Designing a helical minibinder against a cupin domain

The target is a cupin type-2 domain-containing protein from Actinomycetota. Its site poses a mixed chemical problem: nonpolar side chains on strands adjoin loops bearing prolines, aromatic rings and carboxylates. A binder must cover the greasy surface while accommodating the charges and backbone groups around it. All structures and effects described here come from structure prediction, and no binding was measured.

Target sequence: MKIKKKSELNPIIMNDGEVSGIKFFPMITEKDGAPNFAMRLFEIEPHGHTPKHTHPWEHEVVILSGSGYVLKVEEKIAIEKDDFILVPPEMLHQFIAGENGMNMVCVVPNEGQPK

Starting binder sequence: HLTEDQQQLIQYKIEQLENEVKVFKKMLAKAKDIRDNPSDLSEEDRRKIVRRISSIEYSIRMRKREIRYLKRLQ

A model of the two together, with the target as the first chain:
């Protein structure tokens, strides 16, 4: 059994023209002995955002704290703590934090993750 | 010149795109197998699978193009 603490990980800082204000923590991955799924934490600063993009796999997301929006194609949908989001494969999406930031956990299949 | 954070992000993006290509190649192989097994296909489904194959091939090409671009920034 593995218990991973956020304080023991160095995040990947995501801040460029396509993504803004994100600390990315690959909390539980295949390297930890998880054979099917990777669990990743995104800490998004106020007004920060993920890229607007598609992937050939699904994302299963839970909002741990804060609030913001998920952009579904051209529709902005409000989301907040305790919301659960399924992003189907190949759907154009973007997560955007509101004024107080937003932390979320995203679970994806291991096929889509760096080893 | 790129910062350490920028280099790390670019490397993450390259690896993510490479993984996307791998998944799309598996999807492409499955789609081509369906196309080449005519006993399982209606005319409508044949048209759908041909369009699907073209879409997957385009997705692979665009990812490979982006990977090349990102590698030049390193």
């Amino acid at each position: 059994m593995k218990i991973k603490k956020k304080s023991e990980l160095n995040p990947i800082i995501m801040n460029d023209g396509e993504v803004s204000g994100i600390k990315f923590f690959p909390m539980i991955t295949e390297k930890d002995g998880a054979p099917n799924f990777a669990m990743r934490l995104f800490e998004i600063e106020p007004h920060g955002h993920t890229p607007k993009h598609t992937h050939p796999w699904e994302h299963e997301v839970v909002i741990l704290s804060g609030s913001g929006y998920v952009l579904k194609v051209e529709e902005k949908i409000a989301i907040e703590k305790d919301d659960f989001i399924l992003v189907p494969p190949e759907m154009l999406h973007q997560f955007i934090a509101g004024e107080n930031g937003m932390n979320m956990v995203c679970v994806v299949p291991n096929e889509g993750q760096p080893k | 010149h790129l910062t350490e954070d920028q280099q790390q992000l670019i490397q993450y993006k390259i690896e993510q795109l490479e993984n996307e290509v791998k998944v799309f190649k598996k999807m492409l192989a499955k789609a081509k197998d369906i196309r080449d097994n005519p006993s399982d296909l209606s005319e409508e489904d044949r048209r759908k699978i041909v369009r699907r194959i073209s879409s997957i091939e385009y997705s692979i090409r665009m990812r490979k193009r982006e990977i090349r671009y990102l590698k030049r920034l390193q």

The binder has two helices, the first supplying most of the contacts. Each variant is built on the best design so far, the incumbent, and compared with it. Mutations always refer to the binder.

1. Glu4Lys+Glu66Lys. Glu4 has no steady target contact, while Glu66, on the second helix, lies near the like charge of target Glu18. Predicted affinity increases, and both mutations are kept. Lys4 still has no partner, but Lys66 forms a salt bridge with Glu18. Turning repulsion into attraction is the likely explanation, although neither mutation is tested alone.

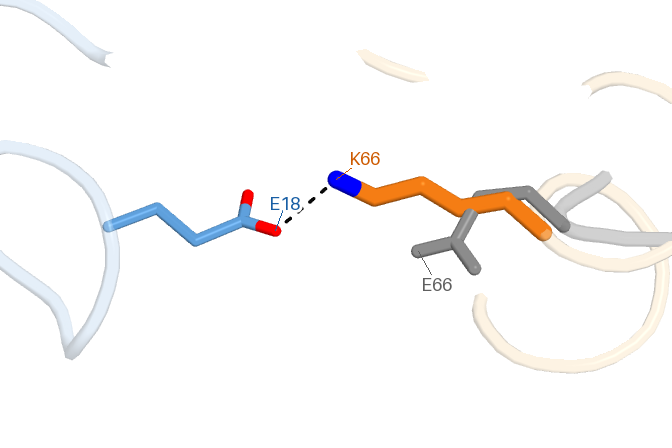
Glu66Lys beside target Glu18, with the old side chain gray, the new one orange and target residues blue. Throughout, dashed lines are the polar contacts of just the one model drawn; some don't hold up in repeat predictions, and the text doesn't count them.

2. Asp5Glu+Gln8His. Early in the first helix, Asp5 rests against target Ile13 and Gln8 against target Ile12. The calculation disfavors the pair. Both replacements keep those partners, and binder Asn19 gains a hydrogen bond to the backbone of target Gly112, so the contacts do not explain the decline.

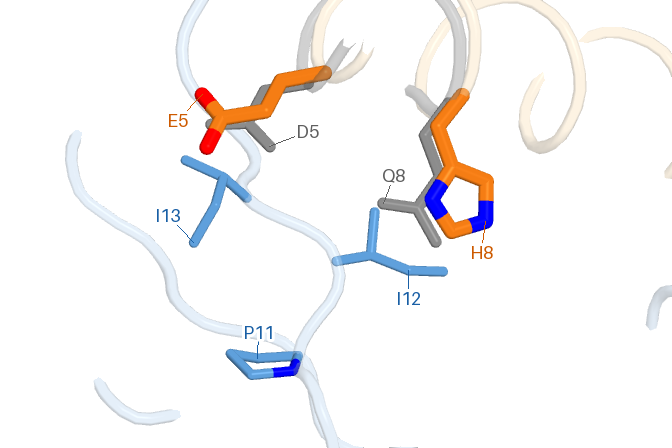
Gln8His and Asp5Glu with target Pro11, Ile12 and Ile13.

3. Glu20Trp+Lys66Arg. Glu20 lies against target Pro56 and Trp57, and Lys66 pairs with target Glu18. This variant is far less likely to bind, by the model. No reliable binding arrangement emerges. Since arginine preserves the charge, the bulky indole at position 20 is the more plausible culprit.

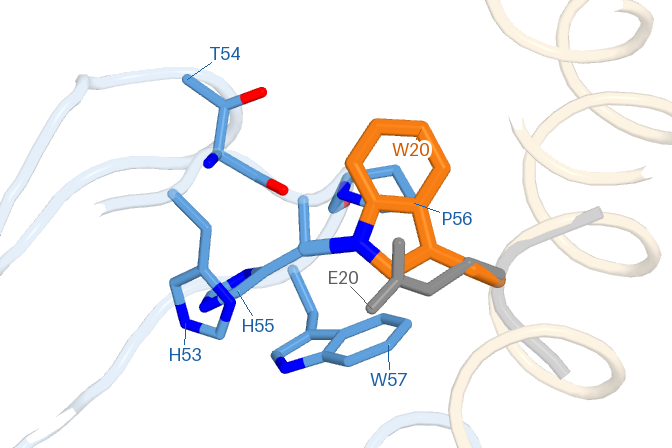
Glu20Trp beside the target segment from His53 to Trp57.

4. Arg63Tyr. From the second helix, Arg63 hydrogen-bonds to target Thr54, including its backbone. The mutation is predicted to be strongly deleterious. Tyrosine only grazes Thr54, and binder Glu20 loses contact with target Pro56. A rigid phenol probably cannot reproduce the reach and multiple hydrogen-bond donors of arginine.

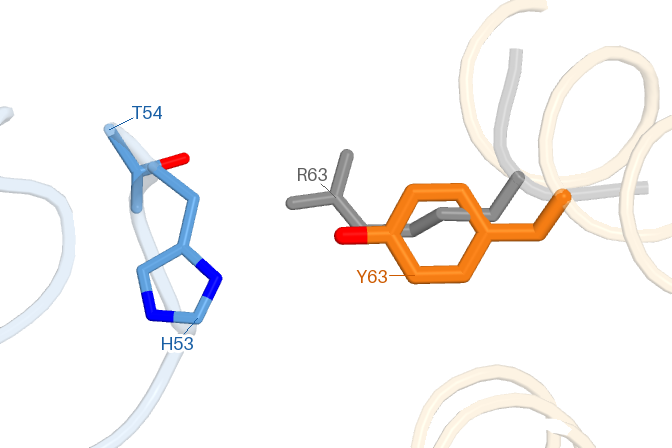
Arg63Tyr with target His53 and Thr54.

5. Asp5Glu+Phe24Gln. Asp5 touches target Ile13, and binder Phe24 covers target Pro56. The variant underperforms in silico. Glu5 retains its contact, but Gln24 hardly reaches the proline. Binder Gln16 also leaves target Trp57, and binder Arg52 loses its salt bridge to target Glu90. Aromatic rings pack well on proline, so removing one may matter, though Asp5Glu could share the blame.

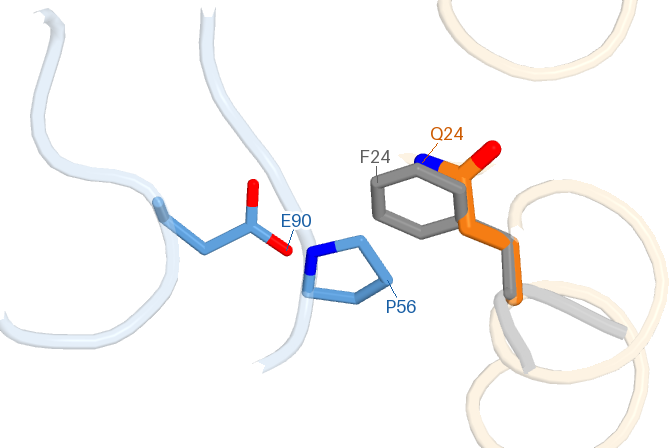
Phe24Gln with target Pro56 and Glu90.

6. Gln8Glu+Lys13Arg. Gln8 contacts target Ile12, while Lys13 forms salt bridges with target Asp16 and Glu18. Predicted affinity decreases sharply. The model cannot place the binder with confidence, leaving the cause uncertain. A carboxylate beside isoleucine may be costly, or arginine may fit poorly between the acids.

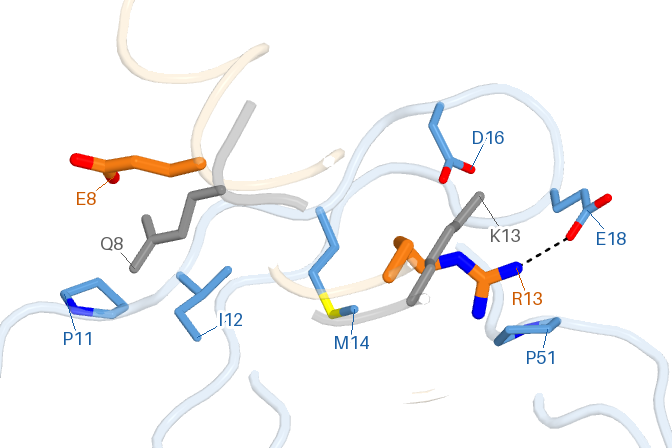
Lys13Arg and Gln8Glu near target Ile12, Met14, Asp16 and Glu18.

7. Gln8Phe+Tyr12Ile. Gln8 borders target Ile12, and binder Tyr12 spans a nonpolar patch formed by target Ile12, Met14, Phe24 and Pro114. This combination is strongly disfavored by the calculation. Again there is no dependable model of the complex. A short, branched isoleucine probably cannot cover what the tyrosine ring does, but the effect of Phe8 cannot be separated out.

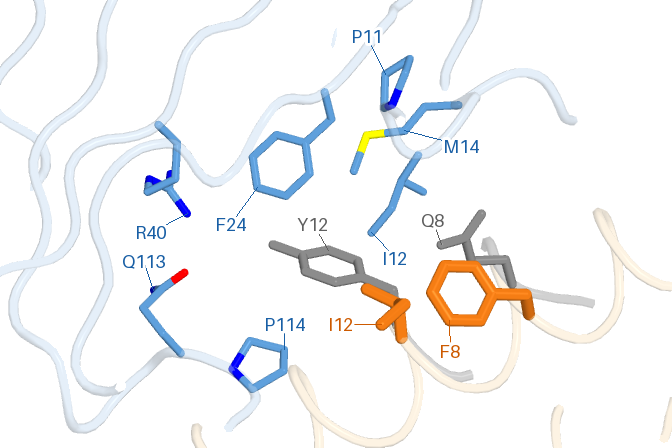
Tyr12Ile and Gln8Phe, laid onto the incumbent's pose, near target Ile12, Met14, Phe24 and Pro114.

8. Leu17Ala. Leu17, in the first helix, makes no lasting contact with the target. The mutation is predicted to be beneficial and joins the incumbent. Alanine makes no contact either, but its neighbors adjust. Asn19 meets target Trp57 and switches its backbone hydrogen bond from target Gln113 to Glu111, while Glu20 settles against target His55. The effect appears indirect, perhaps a small change in how the helix sits.

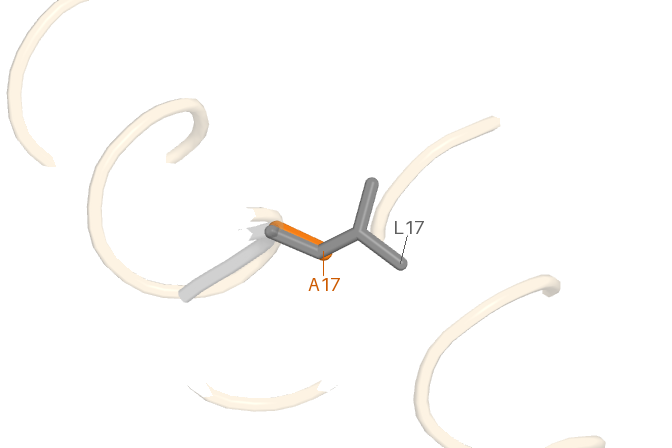
Leu17Ala, with no target residue near enough to be drawn.

9. Val23Ile. Val23 nestles against target Pro56, Trp57 and Glu111. By the model, the variant is less likely to bind. Isoleucine keeps the same partners, but binder Asn19 loses its contact with Trp57. The extra methylene may crowd a space that valine already fills.

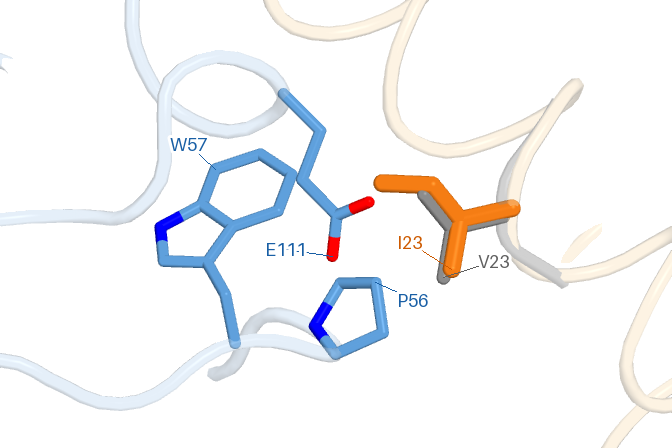
Val23Ile with target Pro56, Trp57 and Glu111.

10. Gln16Leu+Lys66Arg. Gln16 leans on target Trp57, and Lys66 pairs with target Glu18. The variant outperforms the incumbent in silico, so both mutations are carried forward. Leu16 contacts target His55, Trp57 and Pro114, while Arg66 keeps the salt bridge. Binder Glu20 now hydrogen-bonds to His55 instead of simply resting on it, and Asn19 leaves Trp57. A nonpolar side chain plausibly suits this ring-lined hollow, although arginine may contribute. Its acceptance here also points to Trp20 as the problem in variant 3.

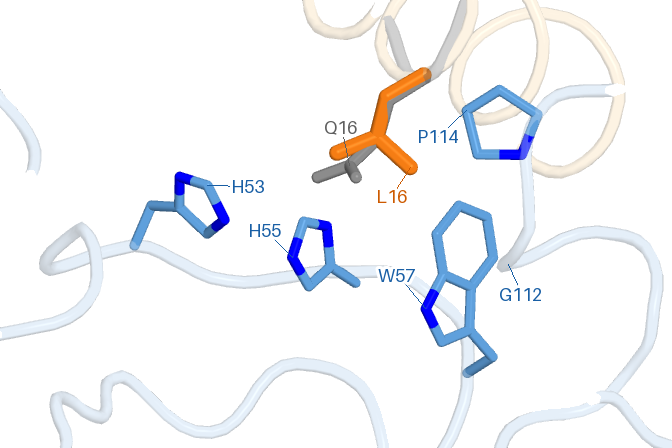
Gln16Leu among target His55, Trp57, Gly112 and Pro114.

11. Tyr12Ala. Tyr12 still covers target Ile12, Met14, Phe24 and Pro114. A large drop in predicted affinity follows. Alanine retains only Pro114, and new contacts from binder Glu15 to target Lys115 and from Leu16 to target Gly112 do not compensate. This single mutation supports the inference from variant 7 that the patch needs a broad side chain.

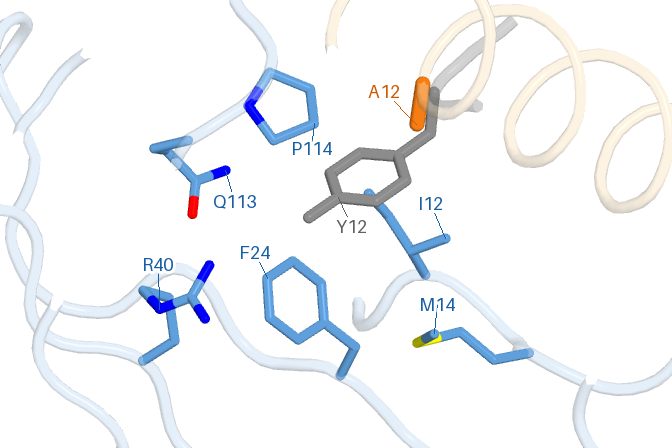
Tyr12Ala with target Ile12, Met14, Phe24 and Pro114.

12. Phe24Gln+Arg66Asn. Binder Phe24 sits on target Pro56, and Arg66 bridges to target Glu18. The calculation heavily disfavors this variant. Gln24 again scarcely touches the proline, and the short, neutral Asn66 has no steady partner. Losing both the ring packing and the ion pair probably accounts for the result.

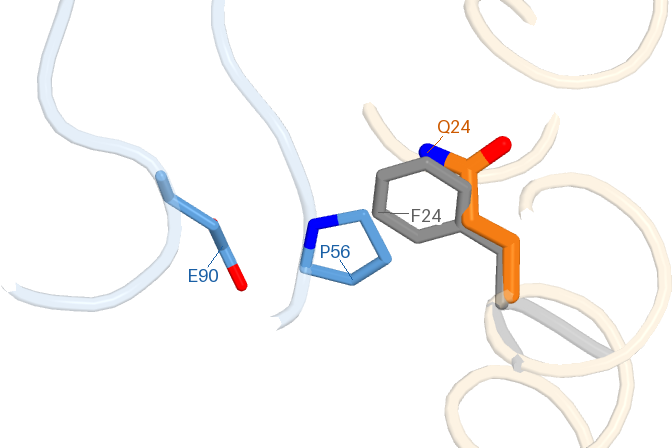
Phe24Gln shown with target Pro56 and Glu90.

13. Leu9Ala+Arg63Leu. Leu9 fits against target Met14 and Asp16, while Arg63 hydrogen-bonds to target Thr54. The variant underperforms badly in silico. Ala9 only brushes target residues 12 to 14, Leu63 has no stable contact, and binder Asn19 moves from the backbone of target Glu111 to that of Gly112 and Gln113. Either substitution could be costly, and leucine, like tyrosine earlier, fails to replace the hydrogen bonds of Arg63.

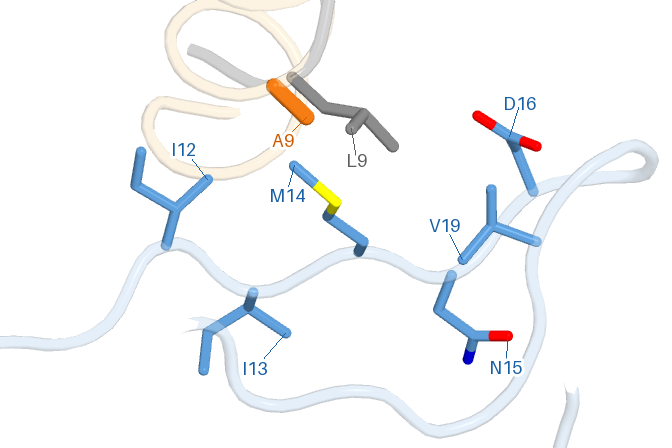
Leu9Ala beside target Ile12, Ile13, Met14 and Asp16.

14. Asn19Phe+Arg66Met. Asn19 hydrogen-bonds to the backbone of target Glu111, and Arg66 pairs with target Glu18. Together the mutations are predicted to be highly deleterious. Phe19 lies on target Gln113 and Pro114, whereas Met66 finds no lasting partner. The added nonpolar contact apparently cannot repay the loss of a hydrogen bond and a salt bridge.

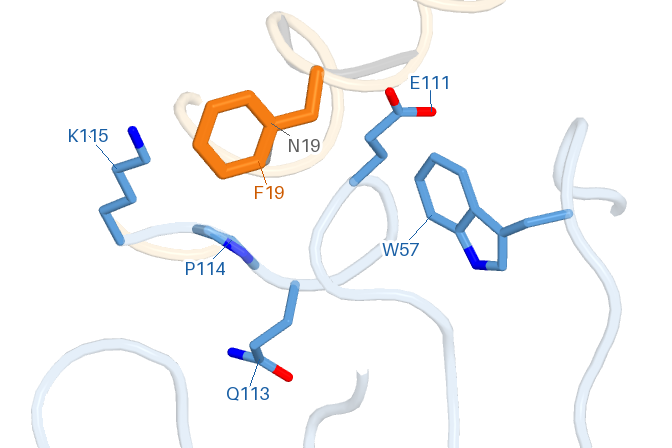
Asn19Phe with target Glu111, Gln113 and Pro114.

15. Leu9Phe+Glu20Asp. Leu9 contacts target Met14 and Asp16. Glu20 hydrogen-bonds to target His55 and lies along Pro56 and Trp57. Predicted affinity falls steeply. Phe9 extends to target Ile12 and Val19, but Asp20 makes only glancing contact with His55 and Trp57. Binder Lys13 loses its bridge to target Glu18, and Leu16 leaves His55. Aspartate is probably too short, and the phenyl ring may also displace the helix.

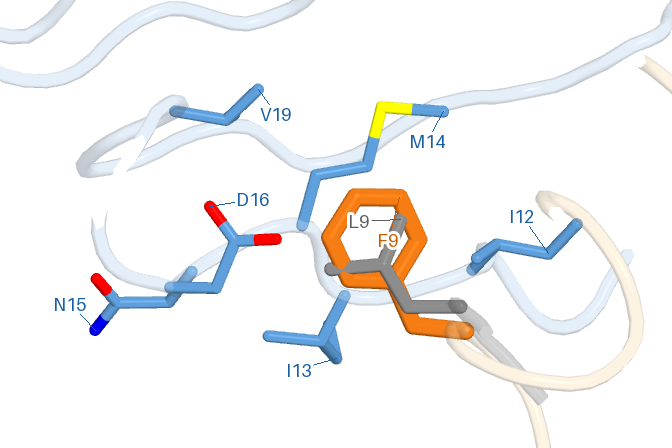
Leu9Phe with target Ile12, Met14, Asp16 and Val19.

16. Leu9Tyr+Lys13Asn. Leu9 adjoins target Met14 and Asp16, and Lys13 pairs with target Asp16 and Glu18. The model makes this variant much less likely to bind. The binder shifts position, with Tyr9 lying on target Ile12 and Met14 and Asn13 lacking a steady partner. Binder Tyr12 loses Met14, and Asn19 trades its hydrogen bond to target Glu111 for one to Gln113. Lost charge pairing and added bulk may both contribute.

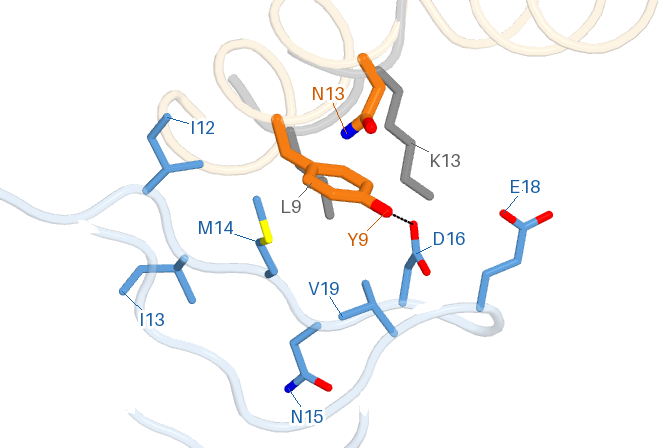
Leu9Tyr and Lys13Asn near target Ile12, Met14, Asp16 and Glu18.

17. Gln8Leu. Gln8 rests on target Ile12. The mutation is predicted to be roughly neutral, and the incumbent stands. Leucine holds no steady target contact, which suggests that the glutamine's contact contributes little.

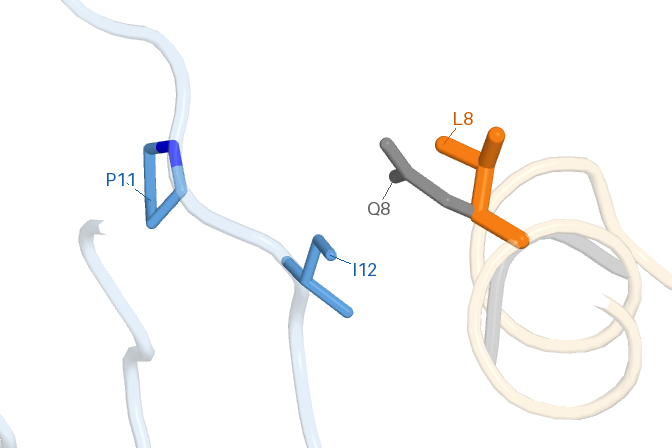
Gln8Leu with target Pro11 and Ile12.

The best design is variant 10, which differs from the start by Glu4Lys+Gln16Leu+Leu17Ala+Glu66Arg. It far outperforms the starting binder in silico, and its interface is predicted with confidence.

Final binder sequence: HLTKDQQQLIQYKIELAENEVKVFKKMLAKAKDIRDNPSDLSEEDRRKIVRRISSIEYSIRMRKRRIRYLKRLQ

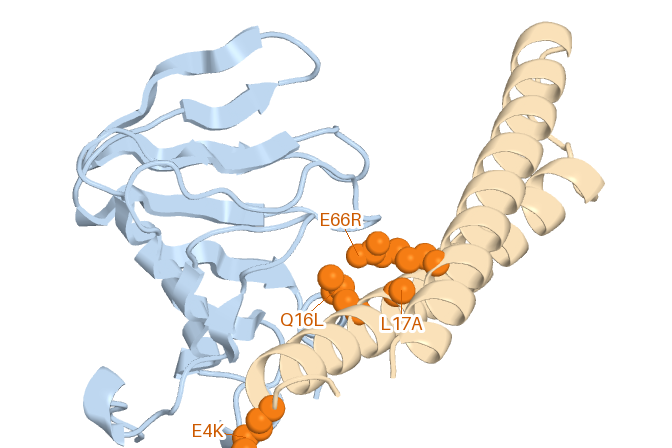
The final complex, with the target pale blue, the binder pale orange and side chains that differ from the start as orange spheres.

For this target, the predictions favor a closely fitted nonpolar stripe along the first helix. Tyr12 provides a broad ring over target Ile12, Met14, Phe24 and Pro114. Leu16 sits among target His55, Trp57 and Pro114, and a compact Val23 lies against Pro56 and Trp57. A small residue is preferred at position 17, off the interface. Leucine at 9 and phenylalanine at 24 also appear worth keeping, although they are changed only in paired mutations.

Around this stripe, the predictions favor polar side chains of suitable reach and charge. Lys13 and a basic residue at 66 complement the target's acidic Asp16 and Glu18, Arg63 hydrogen-bonds to target Thr54, and Glu20 and Asn19 engage target His55 and the Glu111 backbone, respectively. Of these, only Arg63 is tested alone. The calculations argue against shrinking Tyr12, enlarging Val23 or replacing Arg63 and, less directly, against an acidic or neutral residue at 66 or a change of size at 9 or 20.